User: The target is a carboxypeptidase regulatory-like domain-containing protein from a Gammaproteobacteria bacterium: MFKRFLLIISLISIPSYAQELTSDITGTVSNTAGNNVSNARVVLTYEPTNSETVRVTGANGRFSFGGLKPGGPYTVSVSSADFNSEEVSNVNLVVGDTTRLNFILGSIDEVLLLLREQNV

The starting nanobody, numbered sequentially along its chain, is: QVQLQESGGGLVQAGGSLRLSCAASGTIFSLYRMGWYRQAPGKEREFVATITRFGNTFYADSVKGRFTISRDNAKNTVYLQMNSLKPEDTAVYYCAVRVLSKDDPYSVKDYWGQGTQVTVSS

Folding the sequences together gives this model.
Amino acid sequence: MFKRFLLIISLISIPSYAQELTSDITGTVSNTAGNNVSNARVVLTYEPTNSETVRVTGANGRFSFGGLKPGGPYTVSVSSADFNSEEVSNVNLVVGDTTRLNFILGSIDEVLLLLREQNV
Amino acid sequence: QVQLQESGGGLVQAGGSLRLSCAASGTIFSLYRMGWYRQAPGKEREFVATITRFGNTFYADSVKGRFTISRDNAKNTVYLQMNSLKPEDTAVYYCAVRVLSKDDPYSVKDYWGQGTQVTVSS
């Protein structure tokens, strides 16, 4: 019987809902000089429920959120020790797609924040 | 340490209005997302409204068009204007702030006020 049936049942028991198409958000955090910003905290908020997930950038300045519920709205906020915070709100995810958000952090500069919001 | 203090709750007739306030201390208020939650007897606490540090606002479907969240960074205060109140809005309303943990960069810390009772009579 019996170990072979359990292995097959385990593969079959991966729920179709657990494998349903999801969405991703990826991107980068850099400064106005073009350098990667490491140790930036990137906070993803799913606004209908106000639930949050946190990532931290490494040396390459990259971040990724996988397996996300399509739709939204989502908000992505970035903070770091040395640079201005940035935010993109009203992000709506398409099933099966990857949304790319690239943040350029300046010193405390409200103009750069406004220009970046217009380009997303 | 963050302290949050709600006010403005009370008894109101259906169709009426109330304005809740939440004063924050022990933190730099302008750095954080603020929110309102509510809990009716025998129910789970539910999200009501949130406002980002940059002023973007989001609402639960049950309150859209009736409630308005706002903030005054000079007064370290967040507000919830509640219009067209219904008996189902009866709950304890909580102000909350979610901050990034200083001890663990991958986690958050929630701070809650004591709550203010809102009772809507029919």
């Amino acid at each position: 019987m019996f170990k072979r049936f359990l292995l097959i049942i385990s593969l079959i028991s991966i729920p179709s809902y657990a494998q349903e198409l999801t969405s991703d958000i990826t991107g980068t955090v850099s400064n106005t000089a073009g350098n990667n910003v490491s140790n930036a905290r990137v906070v993803l908020t799913y606004e209908p429920t106000n639930s949050e997930t946190v990532r931290v950038t490494g040396a390459n300045g990259r971040f990724s959120f996988g397996g996300l519920k399509p739709g939204g709205p989502y908000t992505v906020s970035v903070s770091s020790a040395d640079f201005n915070s940035e935010e993109v709100s009203n992000v709506n995810l398409v099933v099966g797609d990857t949304t790319r958000l690239n943040f350029i952090l300046g010193s405390i500069d409200e103009v750069l924040l406004l220009l970046r919001e217009q380009n997303v | 340490q963050v302290q949050l203090q709600e006010s403005g709750g009370g008894l109101v007739q259906a169709g009426g209005s109330l304005r809740l306030s939440c004063a924050a201390s022990g933190t730099i208020f302008s750095l954080y997302r603020m929110g309102w939650y509510r809990q009716a007897p025998g129910k789970e606490r539910e999200f009501v409204a949130t406002i980002t540090r940059f002023g973007n606002t989001f609402y639960a479907d049950s309150v859209k068009g009736r409630f308005t969240i706002s903030r005054d960074n000079a007064k370290n205060t967040v507000y919830l204007q509640m219009n067209s109140l219904k008996p189902e809005d009866t709950a304890v309303y909580y102000c909350a702030v979610r901050v990034l943990s200083k001890d663990d960069p991958y986690s958050v810390k929630d701070y809650w006020g004591q709550g203010t009772q809102v009772t809507v009579s029919s």

Where do they meet?

Model: The structures are computed, so every effect on binding is a prediction rather than a measurement. The nanobody covers several strands and adjoining loops. CDR1 meets target E47 and E52, CDR2 lies along target E87 and S89, CDR3 reaches target R41 and V56, and the framework touches target N50. Residues belong to the binder unless marked as the target's.

User: What do L100S and Y106R do?

Model: L100 rests on target R41, and Y106 on target V56. The candidate is superior by the score and becomes the parent sequence. Both replacements keep those partners, but the nanobody shifts: P105 gains target V56, while S101 loses its backbone hydrogen bond to target R41. The loop may settle better, though neither change is isolated.

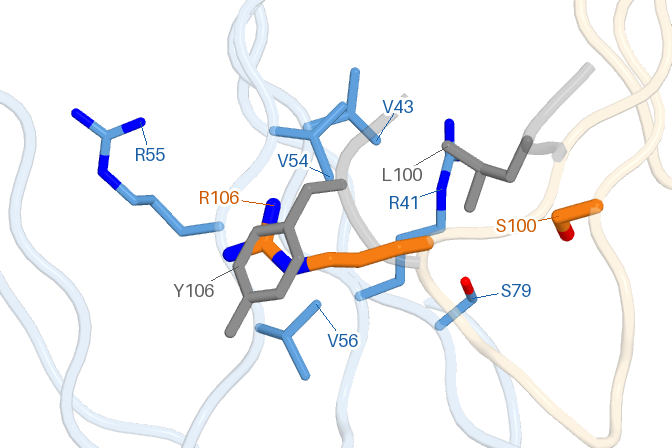
L100S and Y106R near target R41 and V56, with old side chains gray, new ones orange and target residues blue. Only one of the repeated predictions is pictured each time, with dashes for its possible hydrogen bonds; the discussion ignores those that don't recur across predictions.

User: What about F54L, K102Y and S107G?

Model: F54 lies against target E87, K102 grazes target A81, and S107 has no regular partner. Together the changes are expected to hurt. L54 keeps its contact, Y102 brushes target R116, and G107 stays free. N56 loses a hydrogen bond to target E87, but the contacts offer no clear cause.

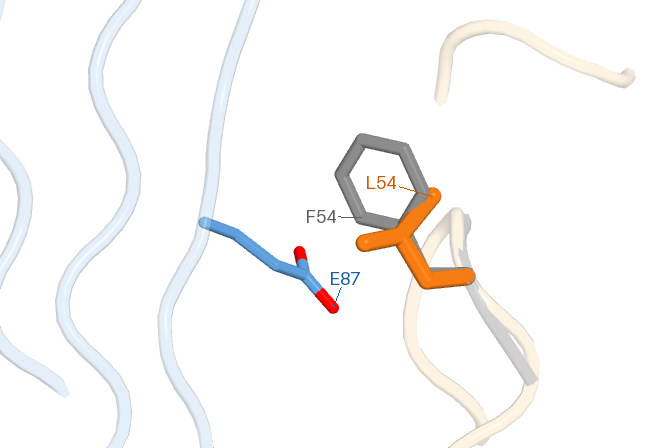
F54L beside target E87, with the old binder overlaid on the new pose.

User: And R33I, F58Y and P105Q?

Model: R33 touches target T45 and forms a salt bridge with target E47. F58 covers target E47 and P73, while P105 meets target R41 and V56. This candidate is far inferior by the score. It has no reliable placement; losing the salt bridge is one possible reason.

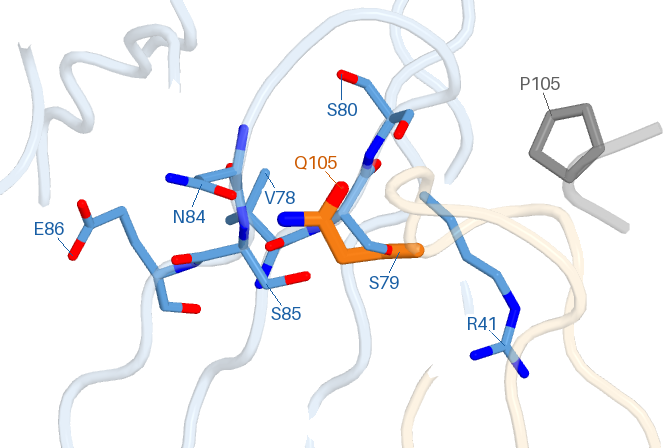
P105Q overlaid on the earlier pose, near target R41 and S79.

User: How does R33L fare?

Model: It replaces the arginine contacting target T45 and E47, and is expected to hurt greatly. No dependable pose emerges. Leucine cannot pair with a carboxylate, suggesting that this acidic patch needs arginine's charge or reach.

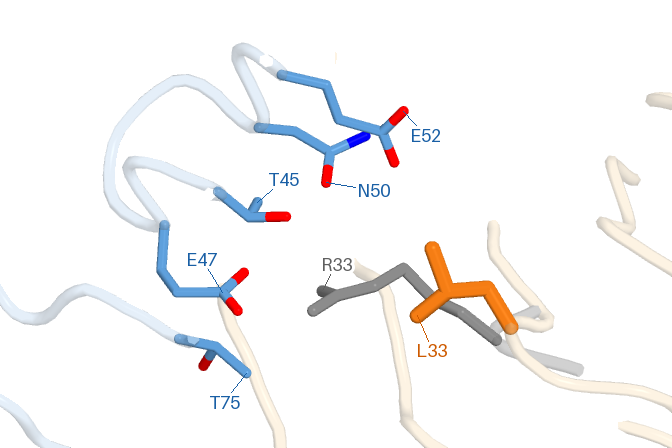
R33L overlaid on the earlier pose, near target T45 and E47.

User: What happens with K102E, P105L and R106Y?

Model: K102 skims target A81, P105 contacts target R41 and V56, and R106 also meets target V56. By the score, the result is much inferior. E102 has no lasting contact, and Y106 stays on target V56. L105 keeps the backbone hydrogen bond to target R41 but no longer nestles against it. Losing proline's rigidity or the loop's positive charges may contribute.

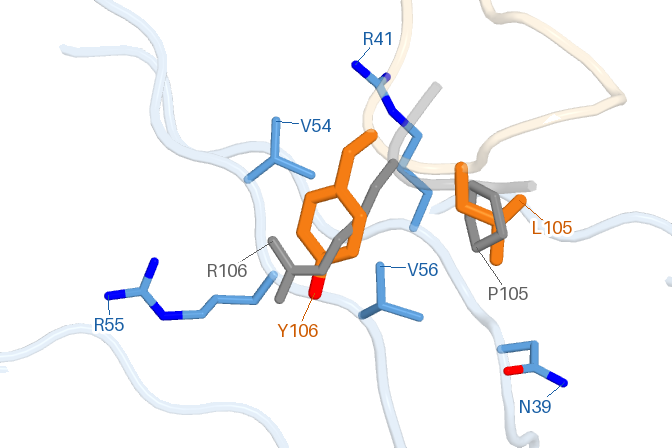
P105L and R106Y near target R41 and V56.

User: And F54L alone?

Model: F54 leans on target E87. The change is expected to help and joins the parent sequence. Leucine holds the same contact, although hydrogen bonds from R53 to target S85 and N56 to target E87 disappear. The smaller side chain may simply fit better. This points to K102Y, S107G or their combination as the earlier trio's problem.

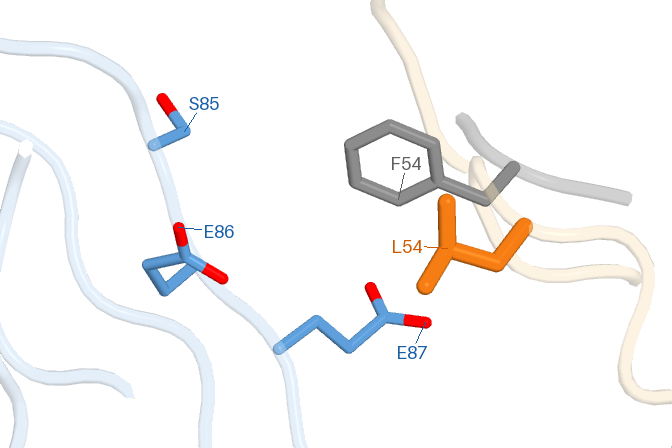
F54L beside target S85, E86 and E87.

User: What about T52L, R53I and L54T?

Model: T52 hydrogen-bonds to target E87, L54 rests against it, and R53 skims target S85 through E87. The candidate is far inferior by the score, and its placement is uncertain. Removing the T52 hydroxyl may leave the target's carboxylate poorly satisfied, though any of the changes could contribute.

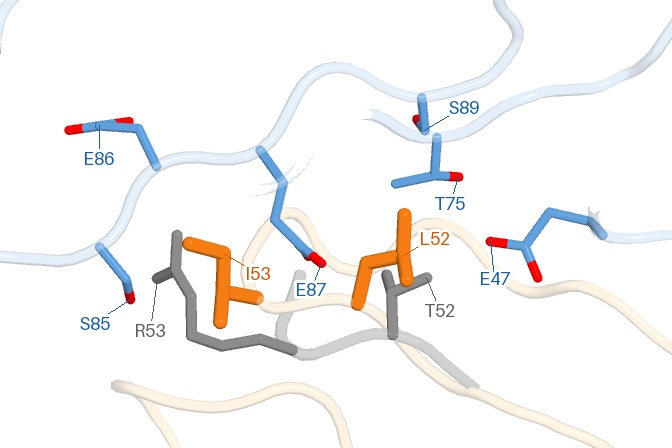
T52L and R53I near target S85 and E87.

User: How about N56K with S107G?

Model: N56 hydrogen-bonds to target S89, while S107 makes no consistent contact. The pair is expected to hurt considerably. K56 touches target S89 without that bond, G107 grazes target R41, and P105 loses its packing against target N39 and R41. Glycine may loosen CDR3.

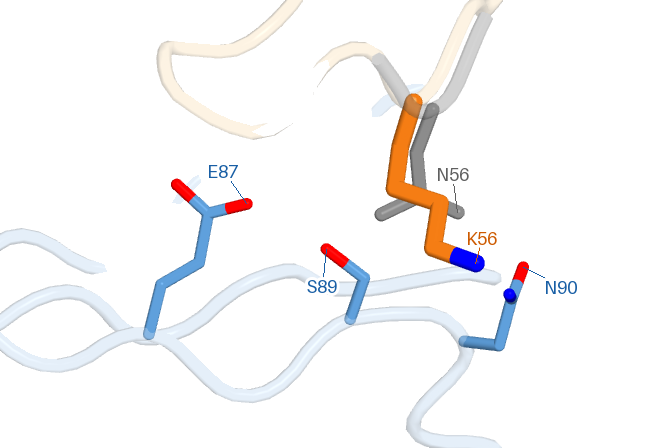
N56K near target E87, S89 and N90.

User: And N56K by itself?

Model: N56 again starts out bonded to target S89. This candidate is inferior by the score. Lysine stays in contact but loses the hydrogen bond, probably because a short amide suits the spacing better. The loss is milder than the pair's, suggesting that S107G adds a cost.

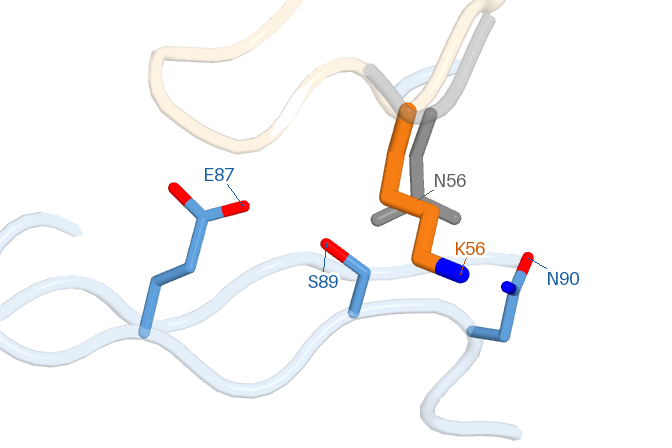
N56K beside target S89 and N90.

User: What does F58L do?

Model: The F58 ring lies across target E47 and P73. Replacing it is expected to hurt badly. The resulting pose is unreliable, but leucine plausibly lacks the broad, flat face that suits a proline ring.

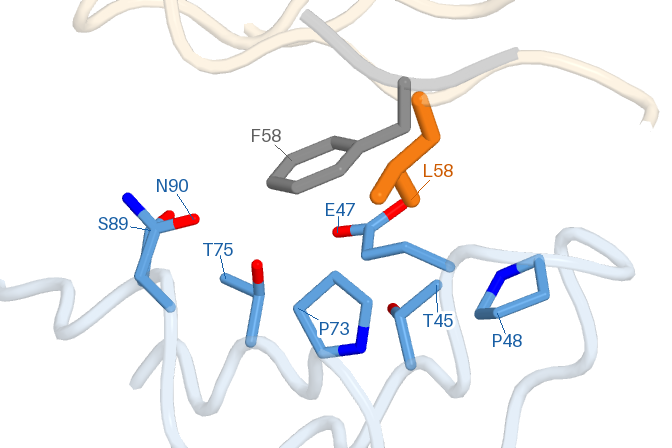
F58L overlaid on the earlier pose, near target E47 and P73.

User: What about R53H, L54I and R98Y?

Model: R53 lightly touches target S85 through E87, L54 meets target E87, and R98 forms a salt bridge with target E52. By the score, this combination is far inferior. It finds no convincing pose. Losing that charge pair is a plausible cause, but is not isolated.

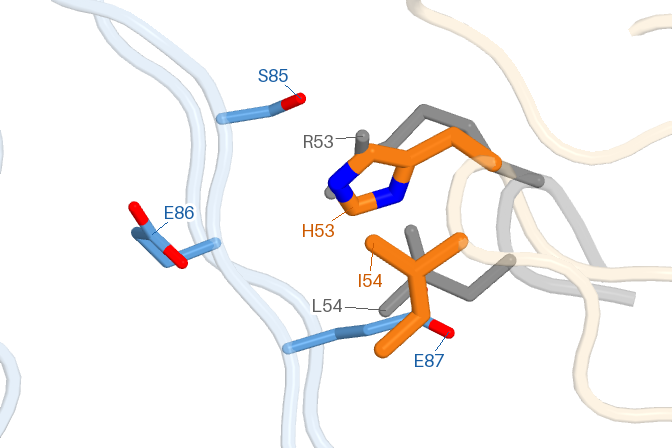
R53H and L54I near target S85, E86 and E87.

User: And L31G with F58L?

Model: L31 has no stable partner, while F58 covers target E47 and P73. These changes are expected to hurt greatly, and the placement is unresolved. F58L alone does likewise, so this says little about L31G.

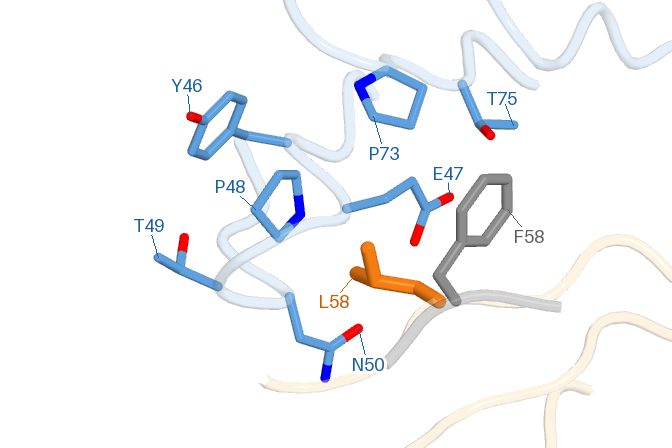
F58L overlaid on the earlier pose, near target E47, P48 and P73.

User: How do L54D and N56K fare?

Model: L54 contacts target E87, and N56 bonds to target S89. The candidate is much inferior by the score. D54 gains a backbone hydrogen bond to target E87, and R53 regains its bond to target S85, but K56 loses the bond to target S89. D54 also puts negative charge beside the glutamate, and that repulsion probably explains the larger loss than with N56K alone.

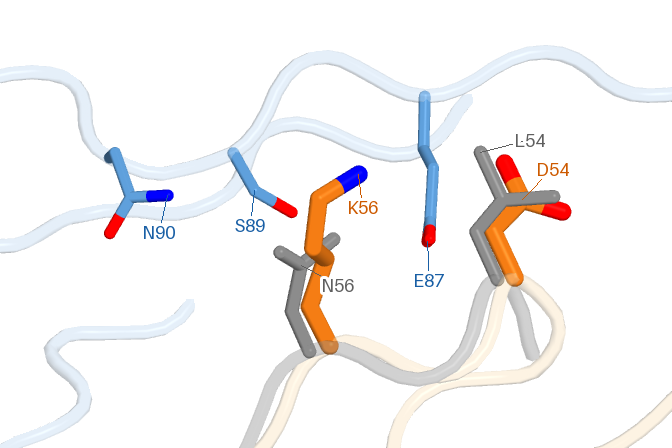
L54D and N56K near target E87 and S89.

User: What happens with R33K, R53H and P105S?

Model: R33 pairs with target E47, R53 skims target S85 through E87, and P105 contacts target N39, R41 and V56. This candidate is far inferior by the score, with no settled placement. Lysine keeps the charge, so arginine's shape may matter too, although the other changes could be responsible.

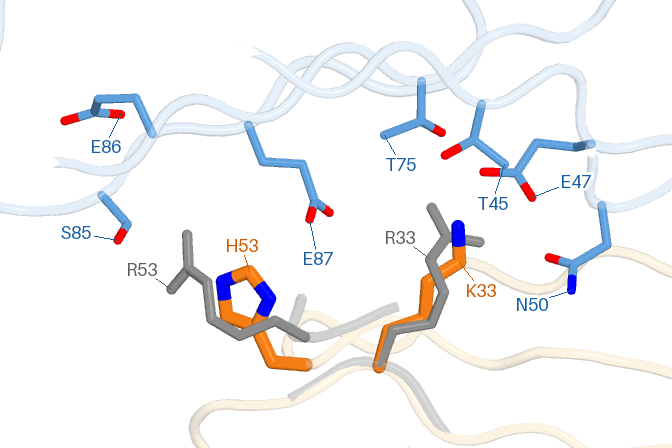
R33K and R53H overlaid on the earlier pose, near target E47 and E87.

User: What about F58R?

Model: F58 sits against target E47 and P73. Arginine here is expected to hurt severely. No trustworthy pose results, despite the opposite charge nearby. Together with F58L, this suggests that the aromatic surface is what matters.

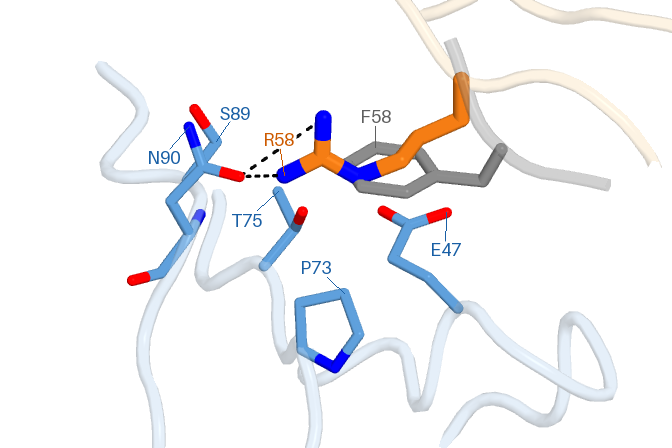
F58R near target E47 and P73.

User: And N56H with P105H?

Model: N56 hydrogen-bonds to target S89, while P105 lies against target N39, R41 and V56. By the score, the pair is much inferior to the parent sequence. H56 touches target S89 without bonding to it. H105 gains a hydrogen bond to target N39 and keeps its backbone bond to target R41, but loses its packing against target R41 and V56. Those losses may outweigh the new bond, though neither change is isolated.

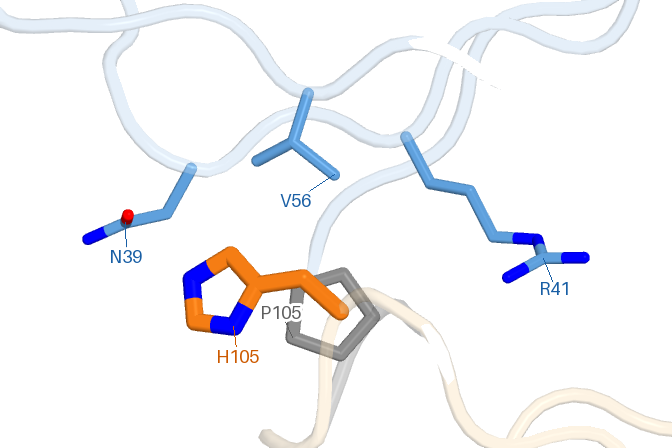
P105H near target N39, R41 and V56.

User: What do S100I, K102Y and D110H do?

Model: S100 touches target R41, K102 rests on target A81, and D110 has no persistent contact. The candidate is superior by the score and becomes the parent sequence. I100 spans target R41 and S79. Y102 lies against target R41, S79, S80 and A81, hydrogen-bonding through its backbone to target R41 and also bonding to the backbone of target S80. H110 bonds to target E52 and R98 to target T45, while P105 releases target N39 and R41.

Broader packing and the removal of an acid near target E52 may both contribute. K102Y also appears in an inferior candidate, so its value may depend on its neighbors.

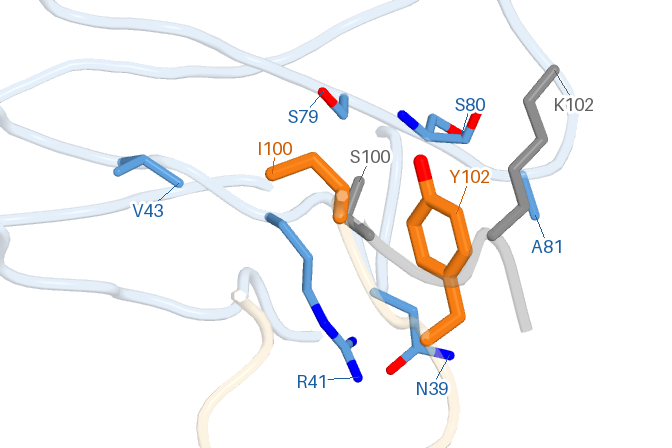
S100I and K102Y near target R41, S79 and S80, with the old binder overlaid on the new pose.

User: Which design is best overall?

Model: That candidate, which is far superior to the start by the score and has a confidently predicted interface. It carries F54L, L100I, K102Y, Y106R and D110H: QVQLQESGGGLVQAGGSLRLSCAASGTIFSLYRMGWYRQAPGKEREFVATITRLGNTFYADSVKGRFTISRDNAKNTVYLQMNSLKPEDTAVYYCAVRVISYDDPRSVKHYWGQGTQVTVSS

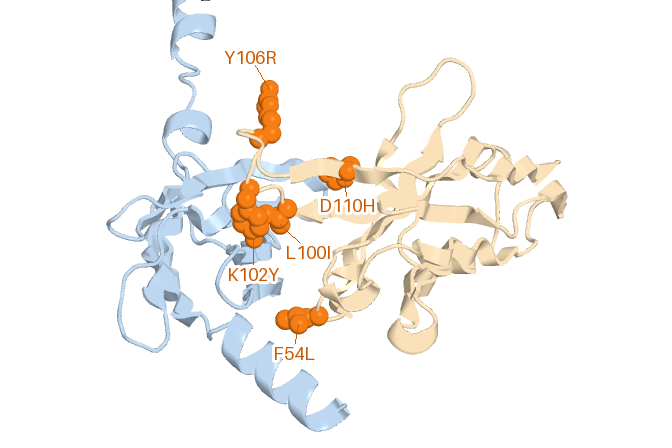
The final complex, with the target pale blue, the binder pale orange and side chains that differ from the start as orange spheres.

User: What does this target want from a binder?

Model: The predictions favor arginine at 33 against target E47, phenylalanine at 58 over target P73, a short amide at 56 for target S89, and leucine at 54 beside target E87. Single changes support each of these.

With less direct evidence, they favor keeping the T52 hydroxyl for target E87 and the R98 charge for target E52. They also favor I100 and Y102 around target R41 and S79, combined with H110 beside target E52.

They argue against aliphatic residues at 33, losing the ring at 58, lysine at 56, and probably an acid at 54 or glycine at 107.